A shallow patch of helix and loop poses an awkward chemical problem for a binder, which must cover small side chains closely while finding partners for the polar groups it takes out of water. The site studied here, on mycothiol acetyltransferase from Actinomycetes, mixed alanine and threonine with arginines and amides. No experiment informed this work, and every structure and binding outcome was a computational prediction.

The target sequence was: MSADLTFRQPHENDHARVLAALGPWWGGLKGEAGAKERALLVPRLYFQHFTTTSRLAERPDGTLAAFLIGFVSQTDPDTAYIHFVGVDPELHGQGIGRSLYEWFFGQVRGSGVRRVKCITSPQNTASRAYHARLGFEVSDVLPDYDGPGLDRVAFSRGIAA

The starting design, a 63-residue minibinder, was: SNLEERLNVKIKVYKKGGKLYVKLAFKDKEEDEEIKLTVKADDEEQAKEIIKQFMDFVKNYDD

Structure prediction before any mutation:
């Protein structure tokens, strides 16, 4: 079943397909306003300028199954960053998320990257637990990280051999 | 499923200092792995969502 997916680099036109998933893949969390908030985290520029370090997965019928958006830090070239990851809930439990992360580690390792970082909200307990299981160090809650009341938890993992 | 028997999950919702908290603990008996989280919730609805997300992780643990 999971072996039927095709993984590829995103093109600019894939932006609309990812946006369409931001409501239903999050179970309609916070309704239309929540979908719009998530969309603000995934502007079109990621599908224009960061595609070589990003990945999509598609079903045989061409429907979107999963995606990862990431890049190498311009200010710290030893570090890469995973910005946003999504997997269709119907496909959870099949190792698709892990395969995207493992692809990303391999993709950026060739650029001299030694560490991968990402963040989530403190209330996203699935993400916090999942990243711990993937071998990331998980920070304490970082208050006001993205502005007043916008706390985050940071993840960091070594990937160098 | 067999994951529920392998995995020890504890969840507690409580109030402290007028604030609502969710304490979540997970242990994988086979891997000797443990995860503990204490998360502040704004209200009972958010507490339910926090728990739901954690249980989604447990359900998909082998993912």
């Amino acid at each position: 079943m999971s072996a039927d997916l095709t993984f590829r680099q995103p093109h600019e036109n894939d932006h609309a397909r990812v946006l369409a998933a931001l409501g239903p893949w999050w179970g309609g969390l916070k309704g239309e306003a929540g979908a719009k908030e998530r969309a603000l985290l995934v502007p079109r520029l990621y599908f224009q300028h960061f595609t070589t370090t990003s990945r999509l997965a598609e079903r045989p019928d061409g429907t979107l199954a999963a995606f990862l958006i990431g890049f190498v830090s311009q200010t710290d070239p030893d570090t890469a960053y995973i910005h946003f990851v999504g997997v269709d809930p119907e496909l959870h439990g099949q190792g698709i998320g892990r395969s995207l992360y493992e692809w990303f580690f391999g993709q950026v390792r060739g650029s001299g990257v030694r560490r991968v970082k990402c963040i989530t909200s403190p209330q996203n307990t699935a993400s916090r637990a999942y990243h711990a299981r993937l071998g990331f160090e998980v920070s304490d809650v970082l208050p006001d990280y993205d502005g007043p009341g916008l706390d985050r938890v940071a993840f960091s993992r070594g990937i160098a051999a | 499923s067999n994951l529920e028997e392998r995995l020890n999950v504890k969840i507690k919702v409580y109030k402290k200092g007028g604030k609502l908290y969710v304490k979540l603990a997970f242990k994988d008996k086979e891997e000797d792995e443990e995860i503990k989280l204490t998360v502040k919730a704004d209200d009972e609805e958010q507490a339910k969502e926090i728990i739901k997300q954690f249980m989604d992780f447990v359900k998909n643990y082998d993912d």

On the target, the site comprised a helical face (T125, A126, R128, A129, Y130, A132 and R133), the loop leading into it (P122, Q123 and N124), and the loop residues L29, H92 and G93. The binder met it mainly with its third strand, second helix and terminal loop. Each trial edited the binder and was compared with the incumbent, the best design up to that point.

## Trial 1: positions 42 and 56

D42→K with D56→S was predicted to make the binder more potent than the starting design. Neither position, one in a loop and the other in the second helix, touched the target steadily before or after, so the contacts did not explain the gain. Removing two carboxylates and adding an amine may have altered long-range electrostatics or the binder's own stability. Both edits were carried forward.

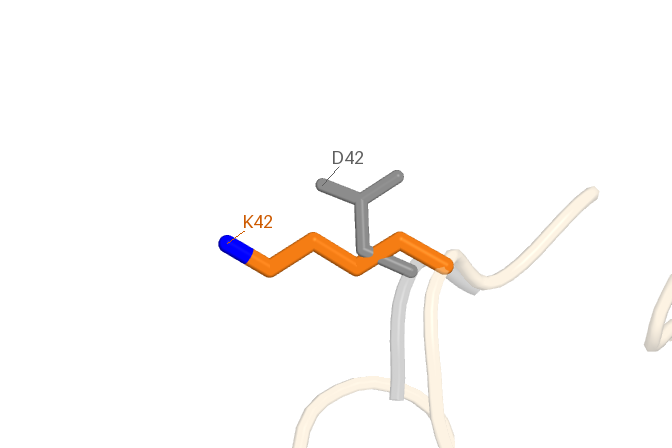
Close-up of D42→K, with the old side chain in gray and the new in orange; target residues, blue in these close-ups, are too distant to appear here. These views use one predicted model apiece and draw its polar contacts as dashes; the text counts only contacts that most of the models share.

## Trial 2: positions 49 and 57

With E49→D and F57→W, the modelled binder gripped the target far better. Both lay in the second helix, where position 49 had no lasting contact in either form. F57 had rested against the target's A129, Y130 and R133, and tryptophan covered these and A126. A broader ring plausibly suited the space left by small alanines, although phenylalanine had also reached A126 in the starting model and the two edits were not separated. The pair entered the incumbent.

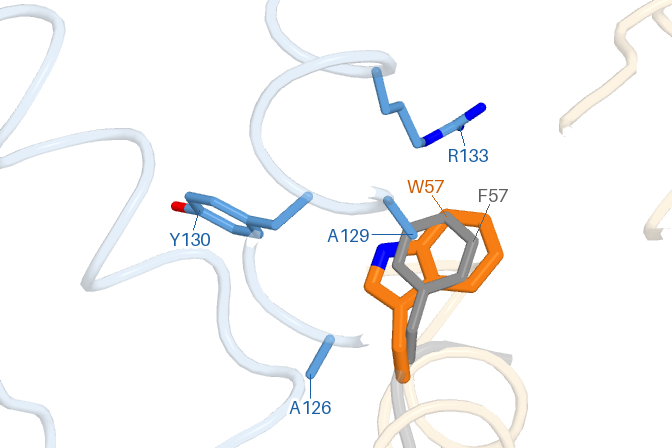
Close-up of F57→W beside the target's A126, A129, Y130 and R133.

## Trial 3: positions 37 and 63

Against the incumbent, L37→E with D63→Q lost heavily on predicted binding. L37, in the third strand, had lain against the target's T125 and R128, and the terminal D63 against its G93. The variant could not be placed reliably on the target, so its new contacts were unknown. Glutamate might seem a natural partner for arginine, but burying its charge where leucine had sat could have been costly. Neither edit was kept.

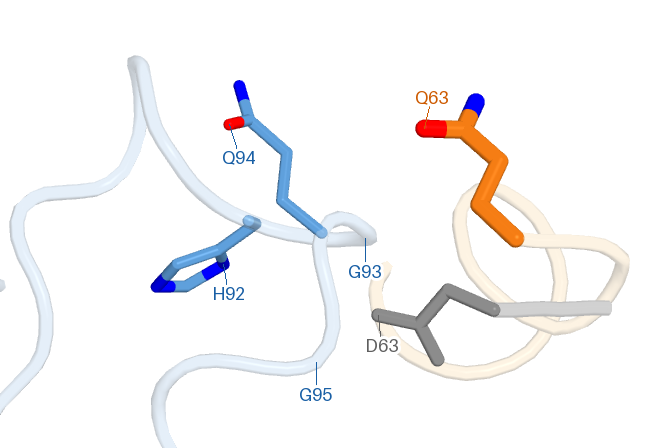
Close-up of D63→Q near the target's H92, G93, Q94 and G95.

## Trial 4: positions 46 and 53

According to the prediction, Q46→M with Q53→F made the binder far worse at holding the target. In the second helix, methionine retained the contact of Q46 with the target's Q123. Phenylalanine touched the target's L29, Q123 and N124 but could not reproduce the hydrogen bond from Q53 to the backbone of T125. The binder's V39 and K40 also lost hold of Q123, and W57 of R133. The added nonpolar surface apparently did not repay these losses, and the incumbent stood.

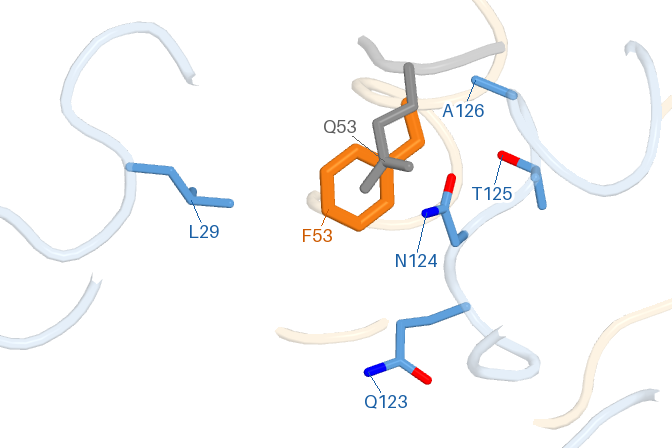
Close-up of Q53→F among the target's L29, Q123, N124, T125 and A126.

## Trial 5: positions 50 and 53

In the mutant carrying I50→L and Q53→K, computed binding was greatly diminished. I50, in the second helix, had pressed against the target's Q123 and hydrogen-bonded to T125 through its own backbone. No trustworthy complex emerged for the variant. Leucine branches differently from isoleucine, and lysine, unlike glutamine, cannot accept a side-chain hydrogen bond, so either change could have unseated this helix. Both were discarded.

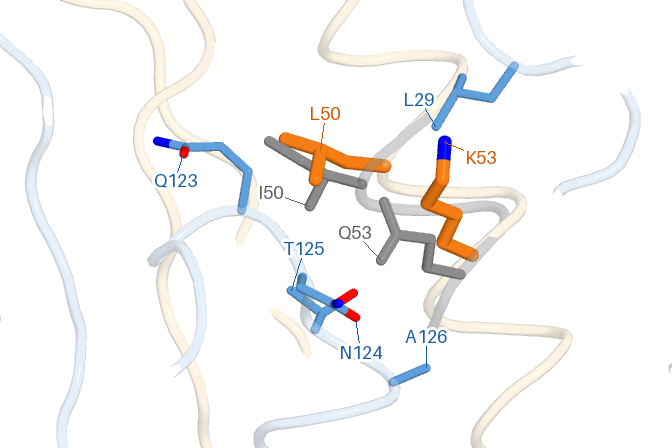
Close-up of Q53→K and I50→L, laid onto the earlier design's pose, with the target's L29, Q123, N124, T125 and A126.

## Trial 6: positions 39 and 49

V39→F with D49→E was expected to leave the binder far less potent than the incumbent. V39, in the third strand, had touched the target's Q123, whereas D49 had no steady partner. The variant's position on the target was uncertain. A phenyl ring may have crowded the space that valine filled, although the return to glutamate at 49 could have contributed. The pair was not adopted.

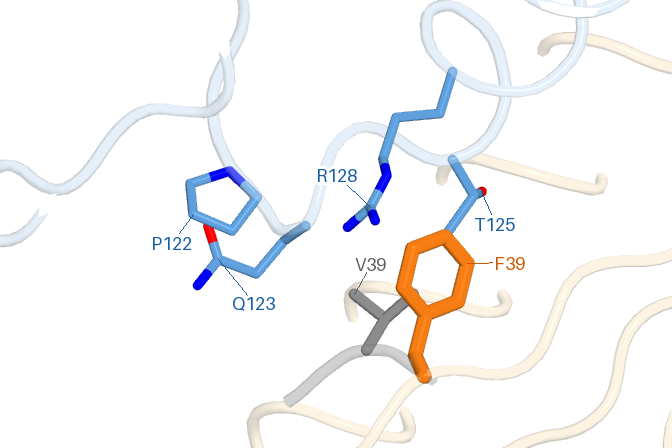
Close-up of V39→F near the target's P122, Q123, T125 and R128.

## Trial 7: positions 24 and 57

With L24→F and W57→F, the binder's predicted grip was far worse. Position 24, in the second strand, still touched the target's T125, and position 57 still met A126, A129, Y130 and R133. Elsewhere, the binder's Q46 left the target's Q123, while R6 came near the like charge of R133 and the backbone of Y61 gained a hydrogen bond to that arginine. The edited positions kept their partners, so the loss may have reflected how closely the rings fitted. L24 and W57 remained.

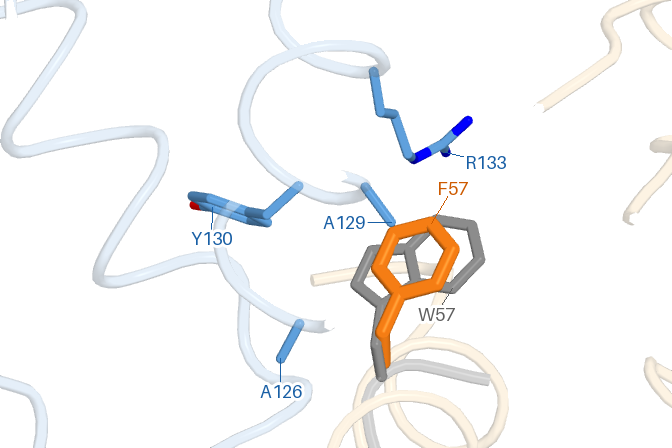
Close-up of W57→F against the target's A126, A129, Y130 and R133.

## Trial 8: positions 33 and 61

E33→F with Y61→H won over the incumbent on computed binding. E33, in the third strand, had formed a salt bridge with the target's R133, and phenylalanine instead lay against both A132 and R133. In the terminal loop, histidine only grazed R133, to which tyrosine had offered a hydrogen bond and close packing. The binder's E31 also moved into contact with that arginine. A flat ring can cover an alanine methyl and an arginine's hydrocarbon stem, which may have outweighed an exposed ion pair. Both edits were carried forward.

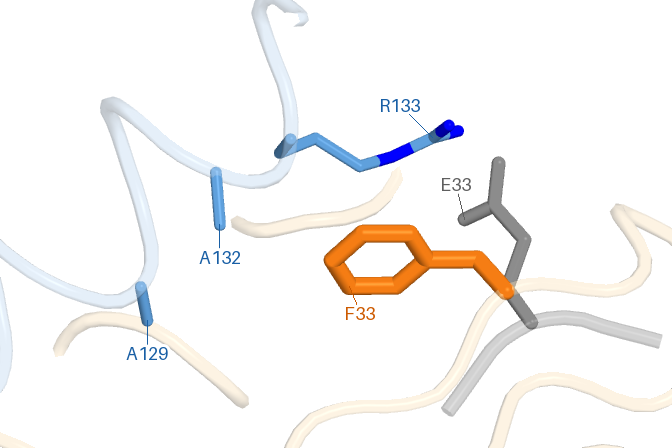
Close-up of E33→F beside the target's A129, A132 and R133.

## Trial 9: positions 33 and 54

The prediction held that F33→Y with F54→L made the binder far worse at holding the target. F54, in the second helix, had contacted the target's T125 through both packing and a hydrogen bond from its own backbone. The variant gave no dependable binding arrangement. The added hydroxyl at 33 may have been poorly accommodated, or leucine may have left a gap beside T125. Both phenylalanines were retained.

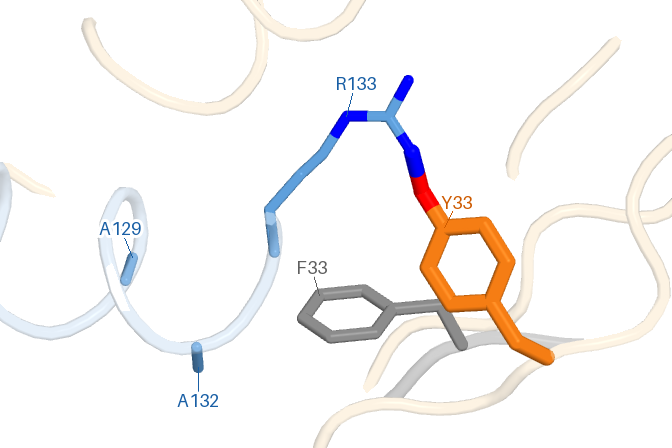
Close-up of F33→Y near the target's A129, A132 and R133.

## Trial 10: positions 35 and 63

For the mutant bearing I35→Y and D63→N, modelled binding was diminished. I35, in the third strand, had covered the target's A129, and tyrosine spread to R128 and A132 as well. Asparagine gave up the contact of D63 with the target's G93 and merely brushed G95 and R98, while the binder's E31 no longer lay against R133. Wider coverage at 35 thus brought no net benefit in this pairing, and the incumbent was unchanged.

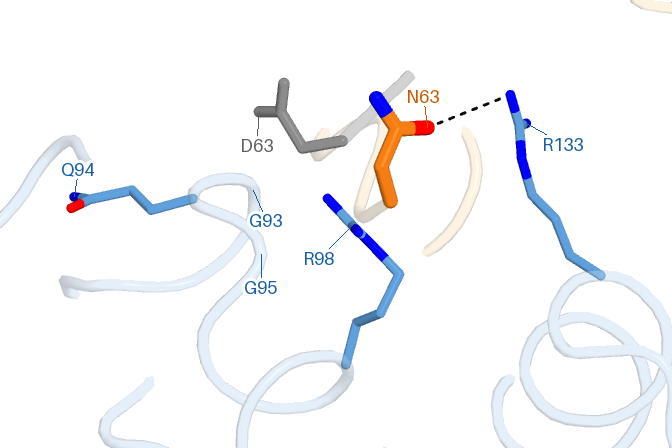
Close-up of D63→N near the target's G93, Q94, G95, R98 and R133.

## Trial 11: position 33

F33→R alone was predicted to render the binder far less potent. Arginine formed a hydrogen bond to the backbone of the target's A132 but forfeited the ring's packing against A132 and R133, and the binder's Q53 lost its bond to the backbone of T125. The cost belonged to this one edit, probably because it removed a flat nonpolar surface and put a positive charge beside the target's arginine. F33 was kept.

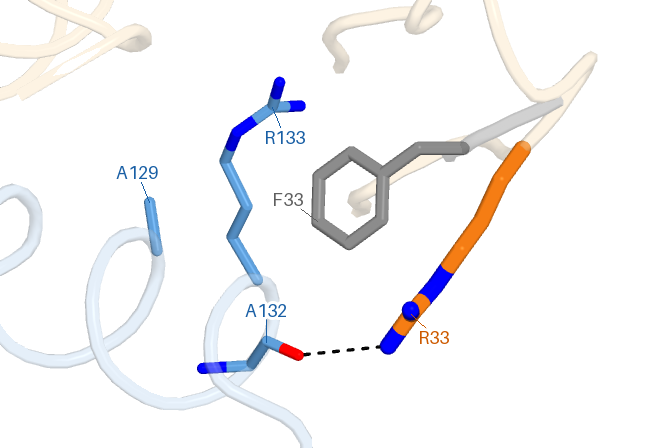
Close-up of F33→R with the target's A129, A132 and R133.

## Trial 12: positions 37 and 63

With L37→V and D63→E, the binder gripped the target worse in the model. Valine still reached the target's R128 but no longer touched T125, whereas glutamate preserved the contact with G93. The visible loss was therefore at 37, suggesting that leucine's length was needed to span both partners, although an effect of the longer acid could not be excluded. Neither edit was retained.

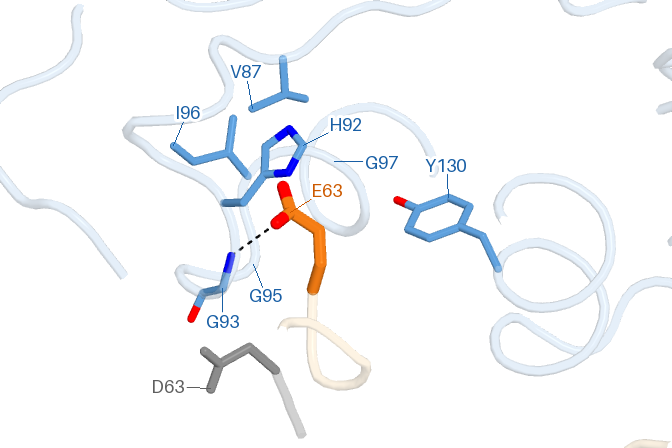
Close-up of D63→E near the target's H92, G93, G95, I96 and Y130.

## Trial 13: positions 33 and 57

Relative to the incumbent, F33→E with W57→F lost on predicted binding. Glutamate restored the salt bridge to the target's R133 but left A132 uncovered, and the binder's E31 stopped packing against the arginine. Phenylalanine at 57 touched the same residues as tryptophan. Reverting both positions evidently cost more than the ion pair returned, in keeping with a preference for broad rings along this helix. The incumbent stayed.

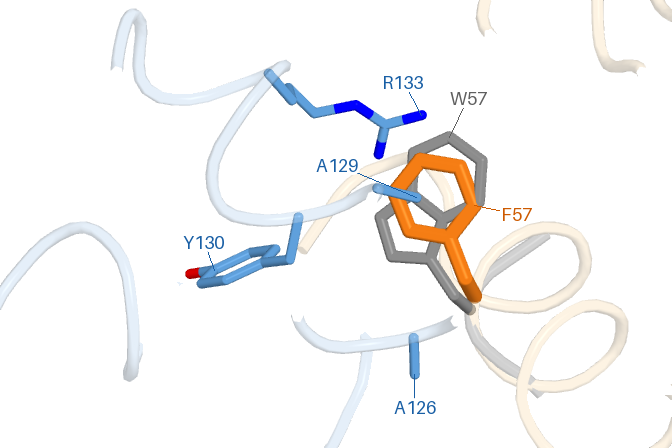
Close-up of W57→F beside the target's A126, A129, Y130 and R133.

## Trial 14: positions 31 and 33

By the computation, E31→A with F33→M made the binder far worse at holding the target. E31, in a loop, had lain against the target's R133 and formed a salt bridge with it; alanine did neither. Methionine reached R133 but not A132. The binder's Q53 lost its bond to the backbone of T125, though D63 gained contact with H92 and a hydrogen bond to the backbone of I96. Weakening two partners of R133 together plausibly explained the decline, and both edits were dropped.

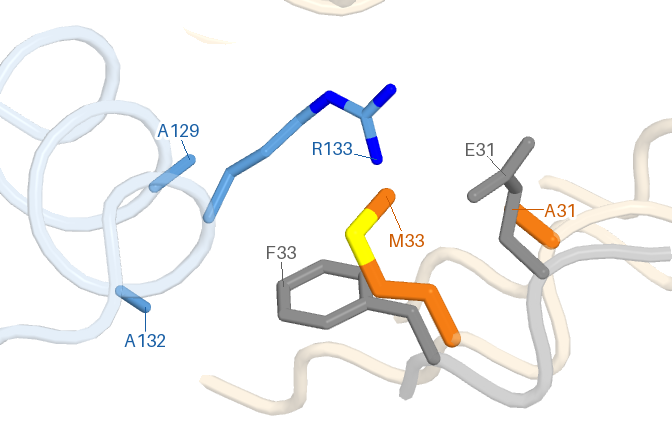
Close-up of F33→M and E31→A near the target's A129, A132 and R133.

## Trial 15: positions 31 and 60

In the mutant with E31→Q and N60→H, predicted binding was roughly preserved. Glutamine replaced the salt bridge and packing at the target's R133 with a hydrogen bond. Histidine, in the second helix, met the target's H92 and G93 as asparagine had. Unless the effects cancelled, a neutral polar partner sufficed at 31 and a ring was tolerated at 60. The incumbent was not replaced.

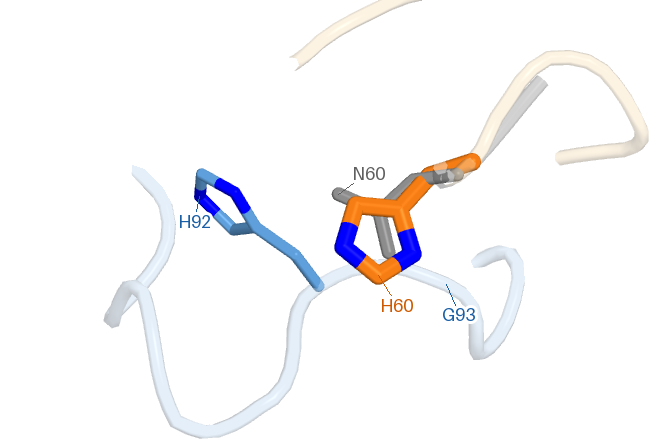
Close-up of N60→H beside the target's H92 and G93.

## Trial 16: position 61

H61→Y was expected to make the binder more potent than the incumbent. Where histidine had only skimmed the target's R133, tyrosine lay against it and formed a hydrogen bond, although the binder's E31 packed less closely there. The longer, hydroxyl-bearing ring apparently suited the arginine better. This single reversion also implied that the gain in trial 8 had come from E33→F, despite the histidine. Y61 was carried forward.

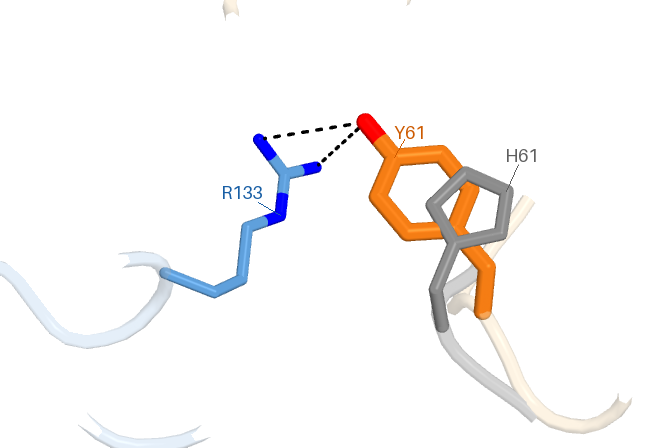
Close-up of H61→Y against the target's R133.

## Trial 17: positions 46 and 53

With Q46→F and Q53→L, the computed grip was far worse. In the incumbent, Q46 touched the target's Q123, and Q53 hydrogen-bonded to the backbones of both Q123 and T125. The variant could not be positioned with confidence. Leucine cannot make those bonds, and their removal may have left backbone groups without partners, though the bulky ring at 46 could share the blame. Both glutamines were kept.

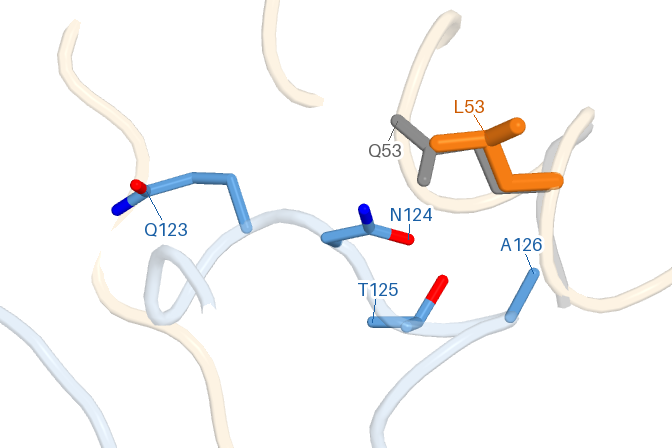
Close-up of Q53→L, laid onto the earlier design's pose, with the target's Q123, N124, T125 and A126.

## Trial 18: positions 33 and 39

F33→V with V39→Q fell behind the incumbent on predicted binding. Valine at 33 touched the target's R133 but not A132. Glutamine at 39 left the target's Q123 to contact P122 and hydrogen-bond to R128. The binder's K40 and Q53 both lost their hydrogen bonds with Q123, while R6 was no longer near R133. The new bond and eased repulsion apparently did not offset the losses, and neither edit was adopted.

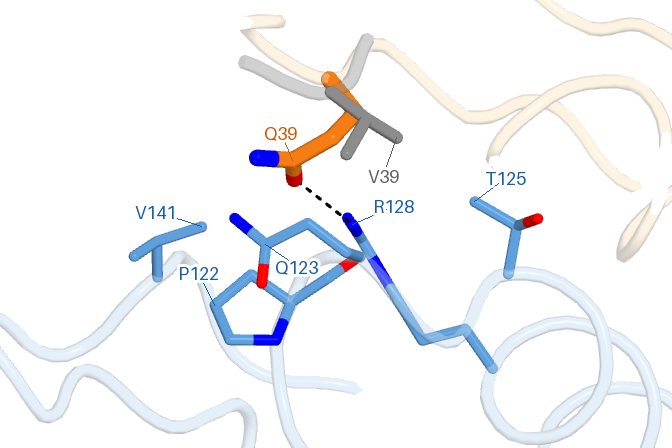
Close-up of V39→Q among the target's P122, Q123, T125, R128 and V141.

## The design and the site

The best design overall was that of trial 16, which carried E33→F, D42→K, E49→D, D56→S and F57→W. It had a confidently modelled interface and was predicted to bind far better than the start.

Its sequence was: SNLEERLNVKIKVYKKGGKLYVKLAFKDKEEDFEIKLTVKAKDEEQAKDIIKQFMSWVKNYDD

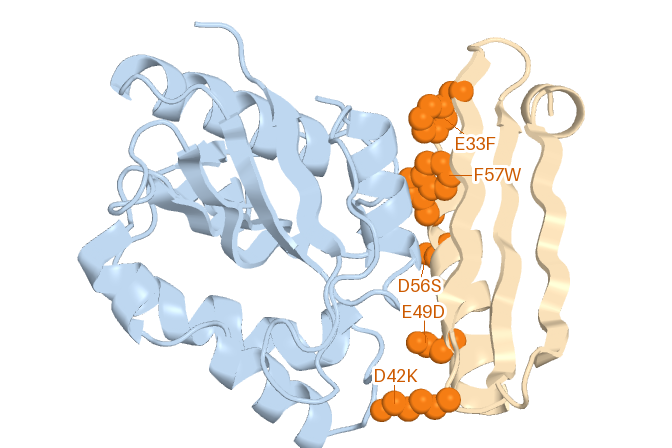
The whole final complex, with the target in pale blue, the binder in pale orange and the side chains that differ from the start as orange spheres.

The predictions favored aromatic side chains around the target's R133: phenylalanine at binder position 33, also covering A132; tryptophan at 57, extending over A126, A129 and Y130; and tyrosine at 61, adding a hydrogen bond. Nearby, position 31 appeared to accept glutamate or glutamine. The evidence was firmest at 33 and 61, since the other preferences came from paired edits.

Toward the target's Q123 and T125, the predictions favored keeping the original fit, with aliphatic residues at binder positions 24, 35, 37, 39 and 50, phenylalanine at 54, and glutamine at 46 and 53, the latter bonding to the target's backbone. They argued against a positive charge at 33, a shorter or charged residue at 37, extra bulk at 24, 35 or 39, and any exchange of the hydrogen bonds of Q53 for nonpolar contact.